User: The target is a glutaredoxin-like protein: MLWFQGNSMQLAKHSFLLLLRNLSASKTALPVLTLFTKDPCPLCDEAKEVLEPYRNRFILQEVDITLPENSAWYDRYKFDIPVFHLNGQFLMMHRVNLSKLEKQLQKLEQQGAGG

The starting nanobody, numbered sequentially, is: EVQLVESGGGLVQAGGSLRLSCAASGFTISGLNAYWYRQAPGKEREWVAAINSGGRTNYADSVKGRFTISRDNSKNTVYLQMNSLKPEDTAVYYCNVEKEVARGFFEDYWGQGTQVTVSS

Here is the predicted structure of the unmutated complex.
């Protein structure tokens, strides 16, 4: 167990929520868009350019599939990068599909606004 | 008109097989990426498999080794061969094809879905 349950988790959760309240522009935690990539990856660089207008609507997490700890991702995606997951679920590959991204972001933002 | 029509769904016992078809009309799938998604009752629609324009395939972990996506561009059709079916595979299966019309902007085509029911 990486950290004990109960009080430590609740305190960290409380501190995180207070930080978000102070940001005022964001009412909920942004979704995580995971980019499976390597260095160099010109298609990945182009994908990030297409995403730039949307950078305020998600947190970009880059996962270098060539690193030893990511060998399973390398085996899975080495011929299809860039590959994107949104909150851990497959979203799109090879090229950014802004229509799919927009649909999923709107869905998550509506759910977050309700909560 | 532009359509994707799925077929091949049905009722099958656990361990059985089904082959789904997705026939496109009104546009050509050659050069495009294609996908299968599924949605079980009360759950979010989830990605199952992808095939890119060059024929390379990718699968969700839950179906890898059991399902095979393929394409026949001459018939304008995408397939999903489903083997070793489990009750958890019960869902409506949707075909999806993406056509880029500008950088980052796609026309997304979706079929109406075909029901797959796997009985234990």
């Amino acid at each position: 167990m990486l950290w004990f349950q109960g009080n430590s988790m609740q305190l960290a959760k409380h501190s995180f929520l207070l930080l978000l309240r102070n940001l005022s522009a964001s009412k909920t935690a942004l979704p995580v868009l995971t980019l499976f990539t390597k260095d160099p990856c010109p298609l990945c660089d182009e994908a990030k350019e297409v995403l730039e207008p949307y950078r305020n609507r998600f947190i970009l997490q880059e996962v270098d599939i060539t690193l030893p700890e990511n060998s399973a991702w390398y085996d899975r995606y080495k011929f299809d990068i860039p590959v994107f997951h949104l909150n851990g679920q497959f979203l799109m590959m090879h090229r950014v599909n802004l229509s799919k991204l927009e649909k999923q972001l709107q869905k998550l933002e509506q759910q977050g606004a309700g909560g | 008109e532009v359509q994707l029509v799925e077929s091949g769904g049905g009722l099958v016992q656990a361990g059985g097989s089904l082959r789904l078809s997705c026939a496109a009309s009104g546009f050509t799938i050659s050069g495009l990426n294609a996908y299968w998604y599924r949605q079980a009752p009360g759950k979010e629609r989830e990605w199952v498999a992808a095939i890119n324009s060059g024929g390379r395939t990718n699968y969700a972990d839950s179906v890898k080794g059991r399902f095979t996506i393929s394409r026949d561009n001459s018939k304008n059709t995408v397939y999903l061969q489903m083997n070793s079916l489990k009750p958890e595979d019960t869902a409506v299966y949707y075909c999806n094809v993406e056509k880029e019309v500008a950088r980052g902007f796609f026309e997304d085509y979706w079929g109406q879905g075909t029901q797959v029911t796997v009985s234990s």

Advisor: All structures and binding outcomes here are computed predictions, not measurements.

User: The first mutant has histidine in place of the nanobody's Thr57 and serine in place of Phe106. What happens?

Advisor: Thr57 has no stable contact, while Phe106 rests on target Asn97 and hydrogen-bonds through its backbone to target Ser99. Predicted affinity is essentially unchanged. His57 makes no lasting contact either, and Ser106 only grazes those two residues, so the ring seems dispensable here. Neither mutation is kept.

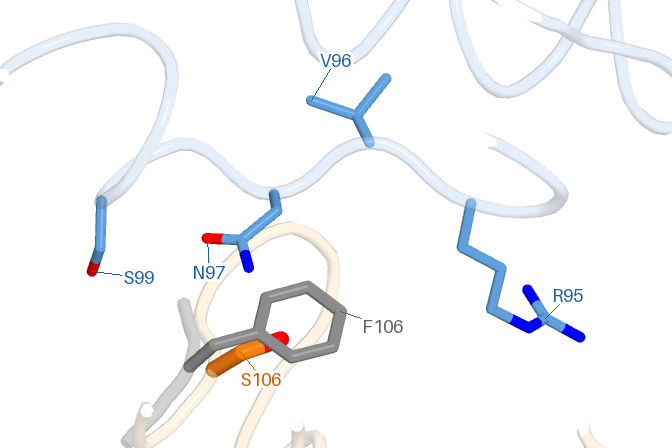
Serine in place of Phe106 near target Asn97 and Ser99, with the old side chain gray, the new one orange and target residues blue. Each close-up shows one of several predicted models, with close polar atoms joined by dashes; some don't hold up in repeat predictions, and the text doesn't count them.

User: What about arginine in place of Tyr35, tyrosine in place of Asn58 and glycine in place of Tyr59?

Advisor: Tyr35 lies against target Phe90. Asn58 touches target Tyr77 and hydrogen-bonds to target Asp80, and the backbone of Tyr59 bonds to target Arg76. The modelled interface deteriorates sharply. No reliable binding arrangement emerges, and the blame cannot be divided among the three mutations.

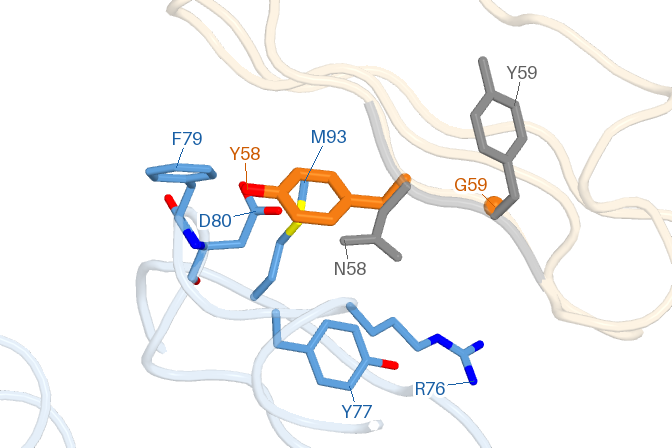
Tyrosine in place of Asn58 and glycine in place of Tyr59, overlaid on the earlier pose near target Arg76, Tyr77 and Asp80.

User: And glycine in place of Arg103?

Advisor: Arg103, in CDR3, forms a salt bridge with target Glu49 and leans on target Val50. Predicted affinity holds about level. Glycine merely brushes Val50, while the binder's Asn33 picks up target Met93. The salt bridge apparently adds little, as is common for exposed ion pairs. The starting sequence remains the working design.

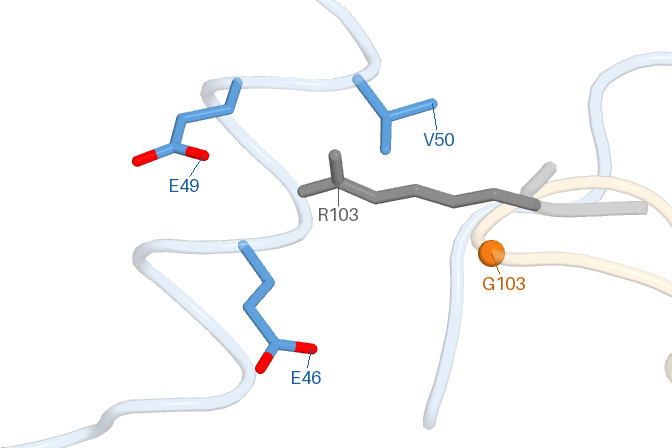
Glycine in place of Arg103, near target Glu46, Glu49 and Val50.

User: What does arginine in place of Asn58 do alone?

Advisor: It replaces the small CDR2 amide that meets target Tyr77 and Asp80. Predicted affinity decreases steeply, and the nanobody's placement becomes uncertain. Arginine could in principle pair with Asp80, but it may be too long for this spot, or be repelled by target Arg76.

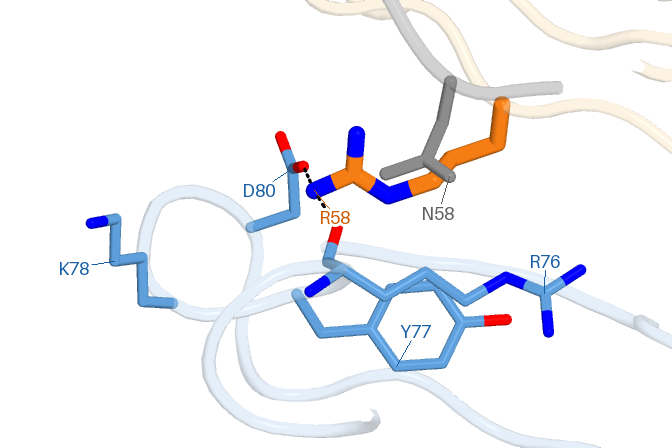
Arginine in place of Asn58, near target Arg76, Tyr77 and Asp80.

User: Suppose we put valine in place of Arg56, lysine in place of Glu98 and tryptophan in place of Phe106?

Advisor: Arg56 contacts target Phe79, bonds to its backbone and pairs with target Asp80. Glu98 bonds to target Asn97 and pairs with target Lys100, and Phe106 lies along target Asn97 and Ser99. The modelled interface deteriorates badly, leaving no trustworthy pose. Two salt bridges lose their binder partners and a lysine would face a lysine, which is a plausible but unisolated cause.

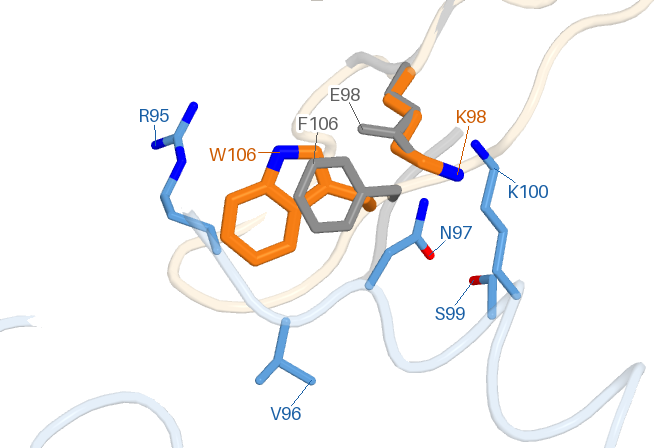
Tryptophan in place of Phe106 and lysine in place of Glu98, overlaid on the earlier pose near target Asn97, Ser99 and Lys100.

User: How about leucine in place of Asn96, with tyrosine in place of both Arg103 and Phe106?

Advisor: Asn96 hydrogen-bonds to target Lys100, Arg103 meets target Glu49 and Val50, and Phe106 covers target Asn97. There is a large decrease in predicted affinity, with no dependable docking. Leucine cannot accept a hydrogen bond from lysine, which may matter, though the tyrosines could also contribute.

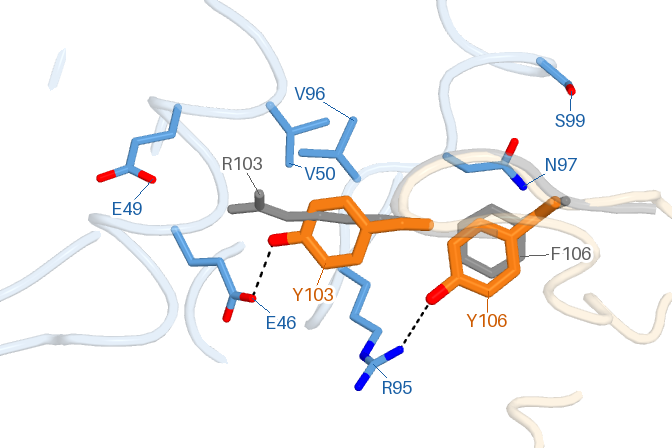
Tyrosine in place of Phe106 and Arg103, near target Glu49, Val50, Asn97 and Ser99.

User: And serine in place of Thr57 together with arginine in place of Asn58?

Advisor: Of the two, only Asn58 engages the target, at Tyr77 and Asp80. The modelled interface deteriorates severely and the pose is unresolved. Arg58 does this alone too, so it is the likely cause.

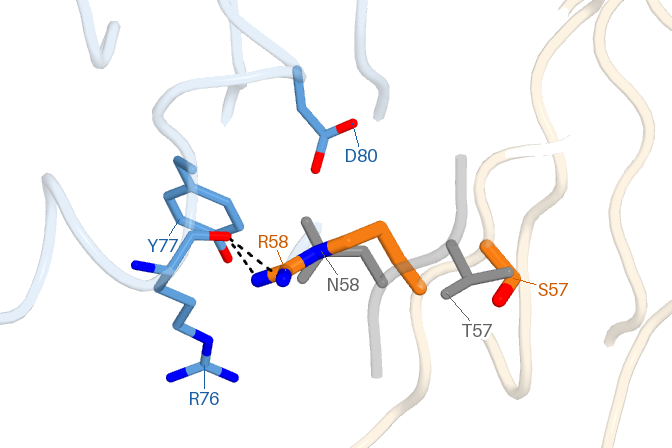
Arginine in place of Asn58 and serine in place of Thr57, near target Arg76, Tyr77 and Asp80.

User: What about lysine in place of Asn52?

Advisor: Asn52, in CDR2, hydrogen-bonds to target Asp80. Predicted affinity decreases. Lysine does form a salt bridge with Asp80, so the contacts do not explain the loss; a complementary charge alone is evidently not enough.

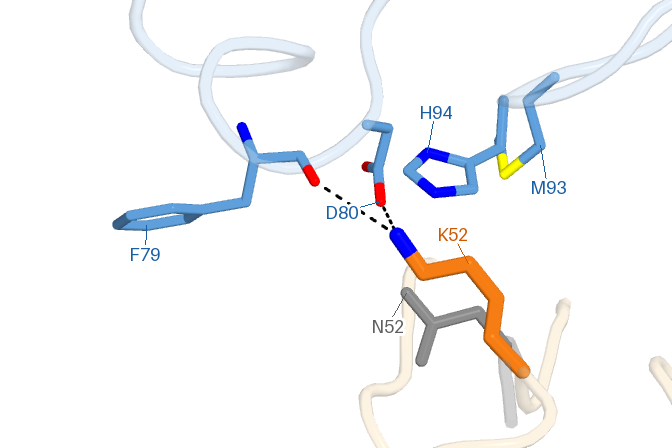
Lysine in place of Asn52, near target Asp80, Met93 and His94.

User: Next is leucine in place of Arg56, aspartate in place of Asn58 and arginine in place of Asn96.

Advisor: Arg56 and Asn58 both bond to target Asp80, and Asn96 bonds to target Lys100. The modelled interface deteriorates greatly, with no credible placement. Like charges would face both Asp80 and Lys100, so repulsion is a reasonable guess.

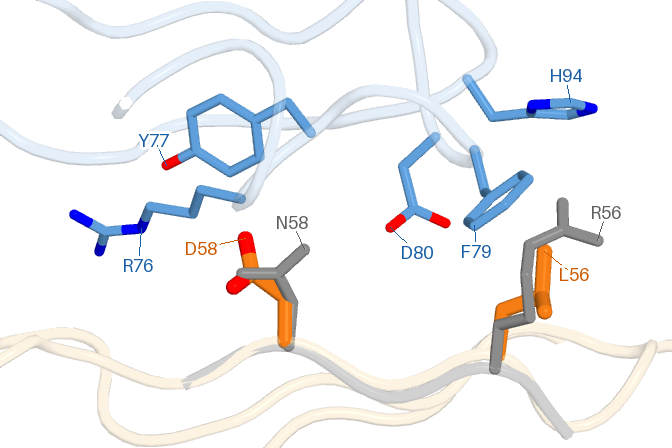
Aspartate in place of Asn58 and leucine in place of Arg56, overlaid on the earlier pose near target Tyr77, Phe79 and Asp80.

User: What comes of leucine in place of Asn52, lysine in place of Tyr59 and tyrosine in place of Phe106?

Advisor: The old residues hydrogen-bond to target Asp80, Arg76 and Ser99 respectively, the latter two through their backbones. Predicted affinity increases. Leu52 nestles against target Asp80, Met93 and His94, Lys59 has no persistent contact, and Tyr106 keeps phenylalanine's contacts while adding target Val96. The binder's Trp47 and Asn58 also reach Met93. Broader packing probably helps, though no single mutation can be credited. All three enter the working design.

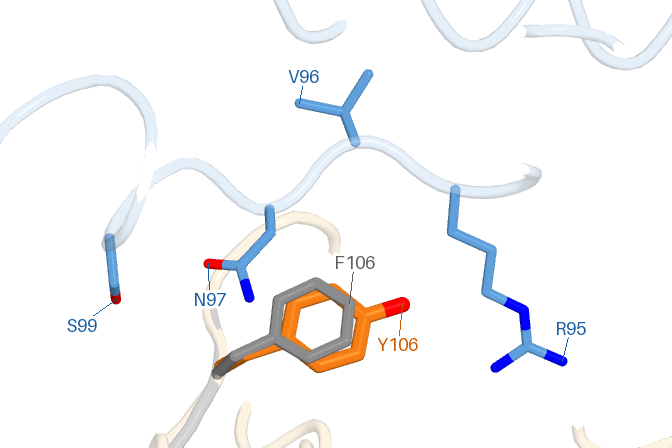
Tyrosine in place of Phe106, near target Val96, Asn97 and Ser99.

User: And now arginine in place of Leu52?

Advisor: Leu52 sits against target Asp80, Met93 and His94 without polar bonds. The modelled interface improves. Arg52 keeps the packing on Met93 and His94, pairs with Asp80, and hydrogen-bonds to His94 and the backbone of target Phe79, while the binder's Arg56 gives up its own bridge to Asp80. Arginine seems to combine packing and charge, and its broad guanidinium group can reach more partners than lysine's amine. It is carried forward.

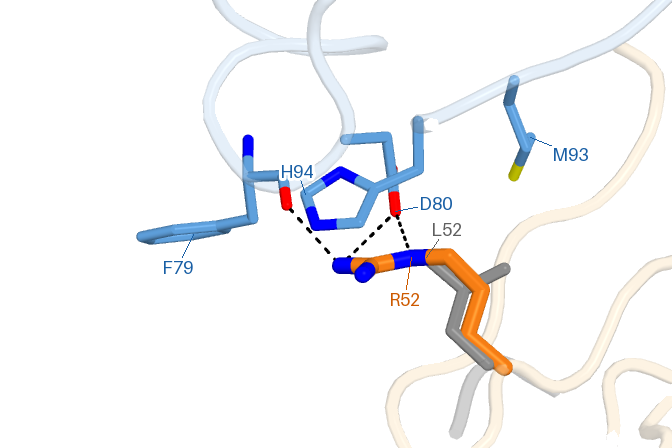
Arginine in place of Leu52, near target Phe79, Asp80, Met93 and His94.

User: What about threonine in place of Arg52, lysine in place of Glu100 and tyrosine in place of Phe105?

Advisor: Arg52 holds the network just described, Glu100 has no regular partner in this design, and Phe105 rests on target Leu98. Predicted affinity decreases heavily. Thr52 reaches only target His94, the binder's new Lys100 sits close to positively charged target Arg95, and Tyr105 still meets Leu98. Lost bonds and repulsion probably both count.

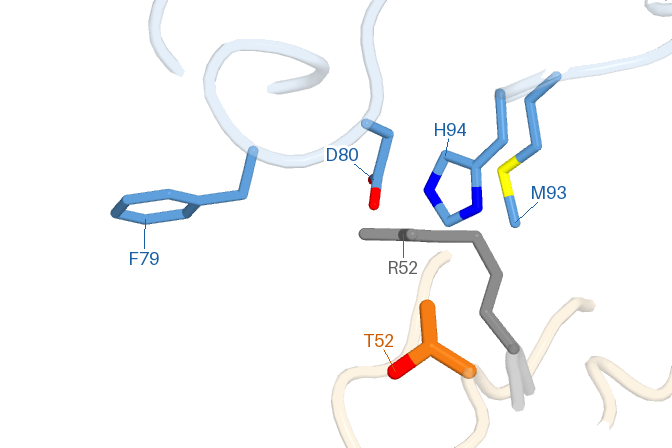
Threonine in place of Arg52, near target Phe79, Asp80, Met93 and His94.

User: And methionine in place of Phe105?

Advisor: That ring's contact is target Leu98. The modelled interface neither improves nor deteriorates appreciably. Methionine covers the same leucine, suggesting that hydrophobic bulk suffices here. The working design retains Phe105.

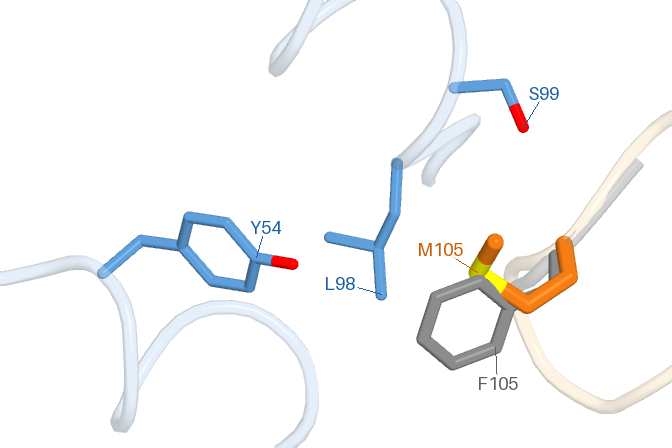
Methionine in place of Phe105, near target Tyr54, Leu98 and Ser99.

User: What if we put asparagine in place of Arg52 and phenylalanine in place of Tyr106?

Advisor: Arg52 spans target Phe79, Asp80, Met93 and His94, and Tyr106 runs along target Asn97 and Ser99. A large decrease in predicted affinity follows. Asn52 hardly reaches Asp80 and Met93, and the binder's Trp47 loses Met93. Phe106 still packs, though without the Ser99 bond. The shorter residue at 52 is the likelier cause.

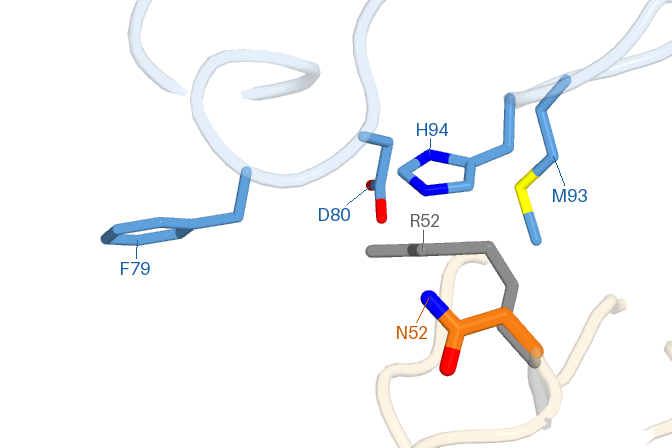
Asparagine in place of Arg52, near target Phe79, Asp80, Met93 and His94.

User: How does threonine in place of Arg103 fare alongside tyrosine in place of Gly104?

Advisor: Arg103 here pairs with target Glu46 and Glu49 and touches target Val50, while Gly104 offers only a backbone hydrogen bond to target Leu98. Predicted affinity increases. Tyr104 keeps that bond, packs against target Val50, Val96 and Leu98, and hydrogen-bonds to Glu46. Thr103 just skims target Arg95, which now pairs with the binder's Glu100. The ring probably fills a hydrophobic patch that glycine leaves uncovered, although the two mutations are not separated. Both join the working design.

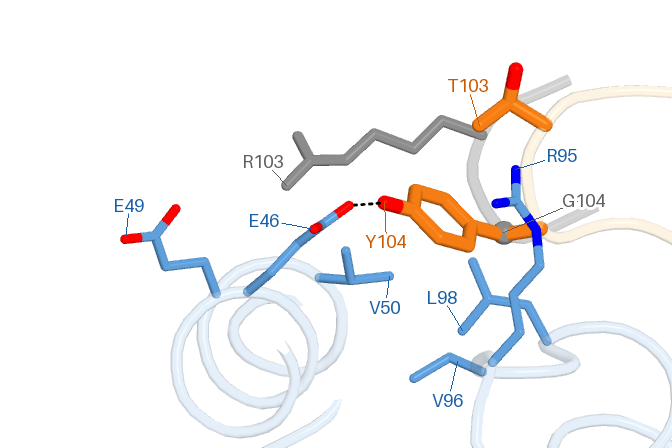
Tyrosine in place of Gly104 and threonine in place of Arg103, near target Glu46, Val50, Val96 and Leu98.

User: What about serine in place of Tyr35 and isoleucine in place of Arg52?

Advisor: Tyr35 covers target Phe90, and Arg52 ties target Phe79 and Asp80 to Met93 and His94. The modelled interface deteriorates substantially. Ser35 loses touch with the target, and Ile52 retains only Met93. The binder's Arg56 regains its bridge to Asp80, apparently too little to offset the lost ring and polar bonds.

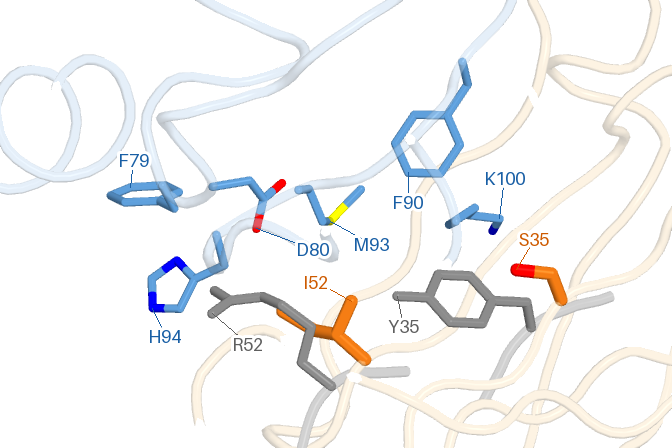
Isoleucine in place of Arg52 and serine in place of Tyr35, near target Asp80, Phe90, Met93 and His94.

User: And lysine in place of Arg52, arginine in place of Tyr104 and asparagine in place of Asp108?

Advisor: Arg52 anchors at target Asp80, Tyr104 covers target Val50, Val96 and Leu98, and Asp108 lies against target Lys100. Predicted affinity decreases drastically, and no convincing pose remains. Lysine at 52 is already unfavorable in the starting design, and a charge may suit the patch under 104 poorly, but their shares are unknown.

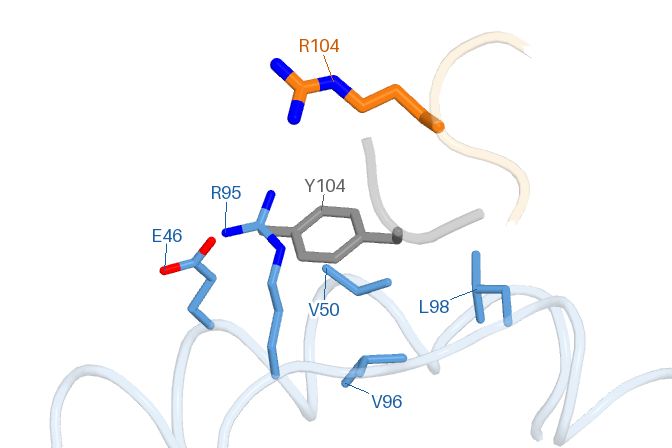
Arginine in place of Tyr104, overlaid on the earlier pose near target Glu46, Val50, Val96 and Leu98.

User: What happens with asparagine in place of Arg52, glycine in place of Tyr104 and phenylalanine in place of Tyr106?

Advisor: The old residues engage the target around Asp80, Leu98 and Asn97 respectively. The modelled interface deteriorates by a wide margin. Asn52 keeps just a hydrogen bond to Asp80, and Gly104 just the backbone bond to Leu98. Phe106 matches tyrosine's contacts, which points to the losses at 52 and 104.

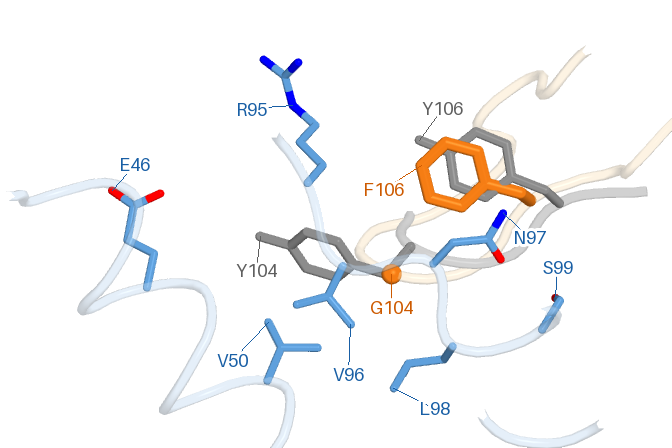
Glycine in place of Tyr104 and phenylalanine in place of Tyr106, near target Val50, Val96, Asn97 and Leu98.

User: And leucine in place of Arg52 with glycine in place of Tyr104?

Advisor: Arg52 bonds to target Phe79, Asp80 and His94, while Tyr104 bonds to target Glu46 and fills the adjoining hydrophobic patch. Predicted affinity decreases strongly. Leu52 still packs on target Met93 and His94, but without polar bonds, and Gly104 keeps only its backbone bond. Thr103 is still present, so it seems unable to sustain the gains without these two side chains.

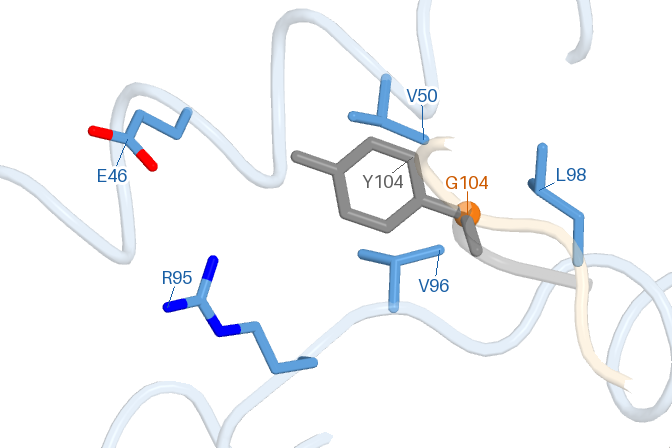
Glycine in place of Tyr104, near target Glu46, Val50, Val96 and Leu98.

User: Which design comes out best, and what does this target want?

Advisor: The working design with Arg52, Lys59, Thr103, Tyr104 and Tyr106 has the best predicted affinity, far above the start, and a confidently modelled interface: EVQLVESGGGLVQAGGSLRLSCAASGFTISGLNAYWYRQAPGKEREWVAAIRSGGRTNKADSVKGRFTISRDNSKNTVYLQMNSLKPEDTAVYYCNVEKEVATYFYEDYWGQGTQVTVSS

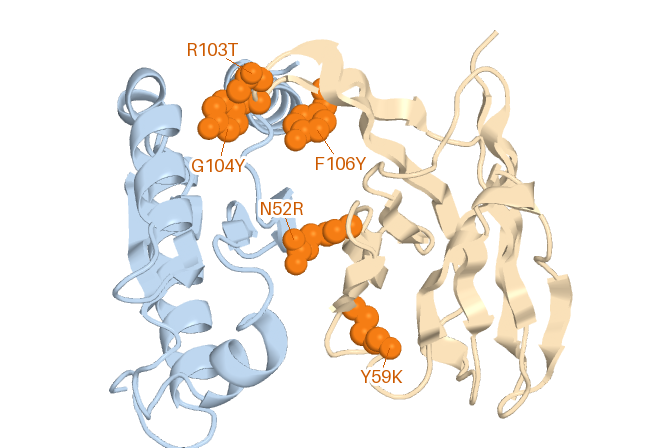
The final complex, with the target pale blue, the binder pale orange and side chains that differ from the start as orange spheres.

The predictions favor two anchors on the binder. One is arginine at 52, packing on target Met93 and His94 while bonding to Asp80 and the Phe79 backbone, with a small amide beside it at 58. The other is tyrosine at 104, covering target Val50, Val96 and Leu98 and bonding to Glu46.

Around them, the favored design keeps the aromatic Tyr35 and Trp47 on target Phe90, Arg56 on target Phe79, and a hydrophobic residue at 105 on target Leu98. Its Asn96, Glu98, Glu100 and Asp108 complement target Lys100 and Arg95, though none is tested alone. Binder positions 57, 103 and 106 appear more tolerant.

The predictions disfavor arginine at 58 and lysine or shorter side chains at 52. With less certainty, they also argue against losing the rings at 35 and 104, or placing like charges opposite target Asp80, Arg95 and Lys100.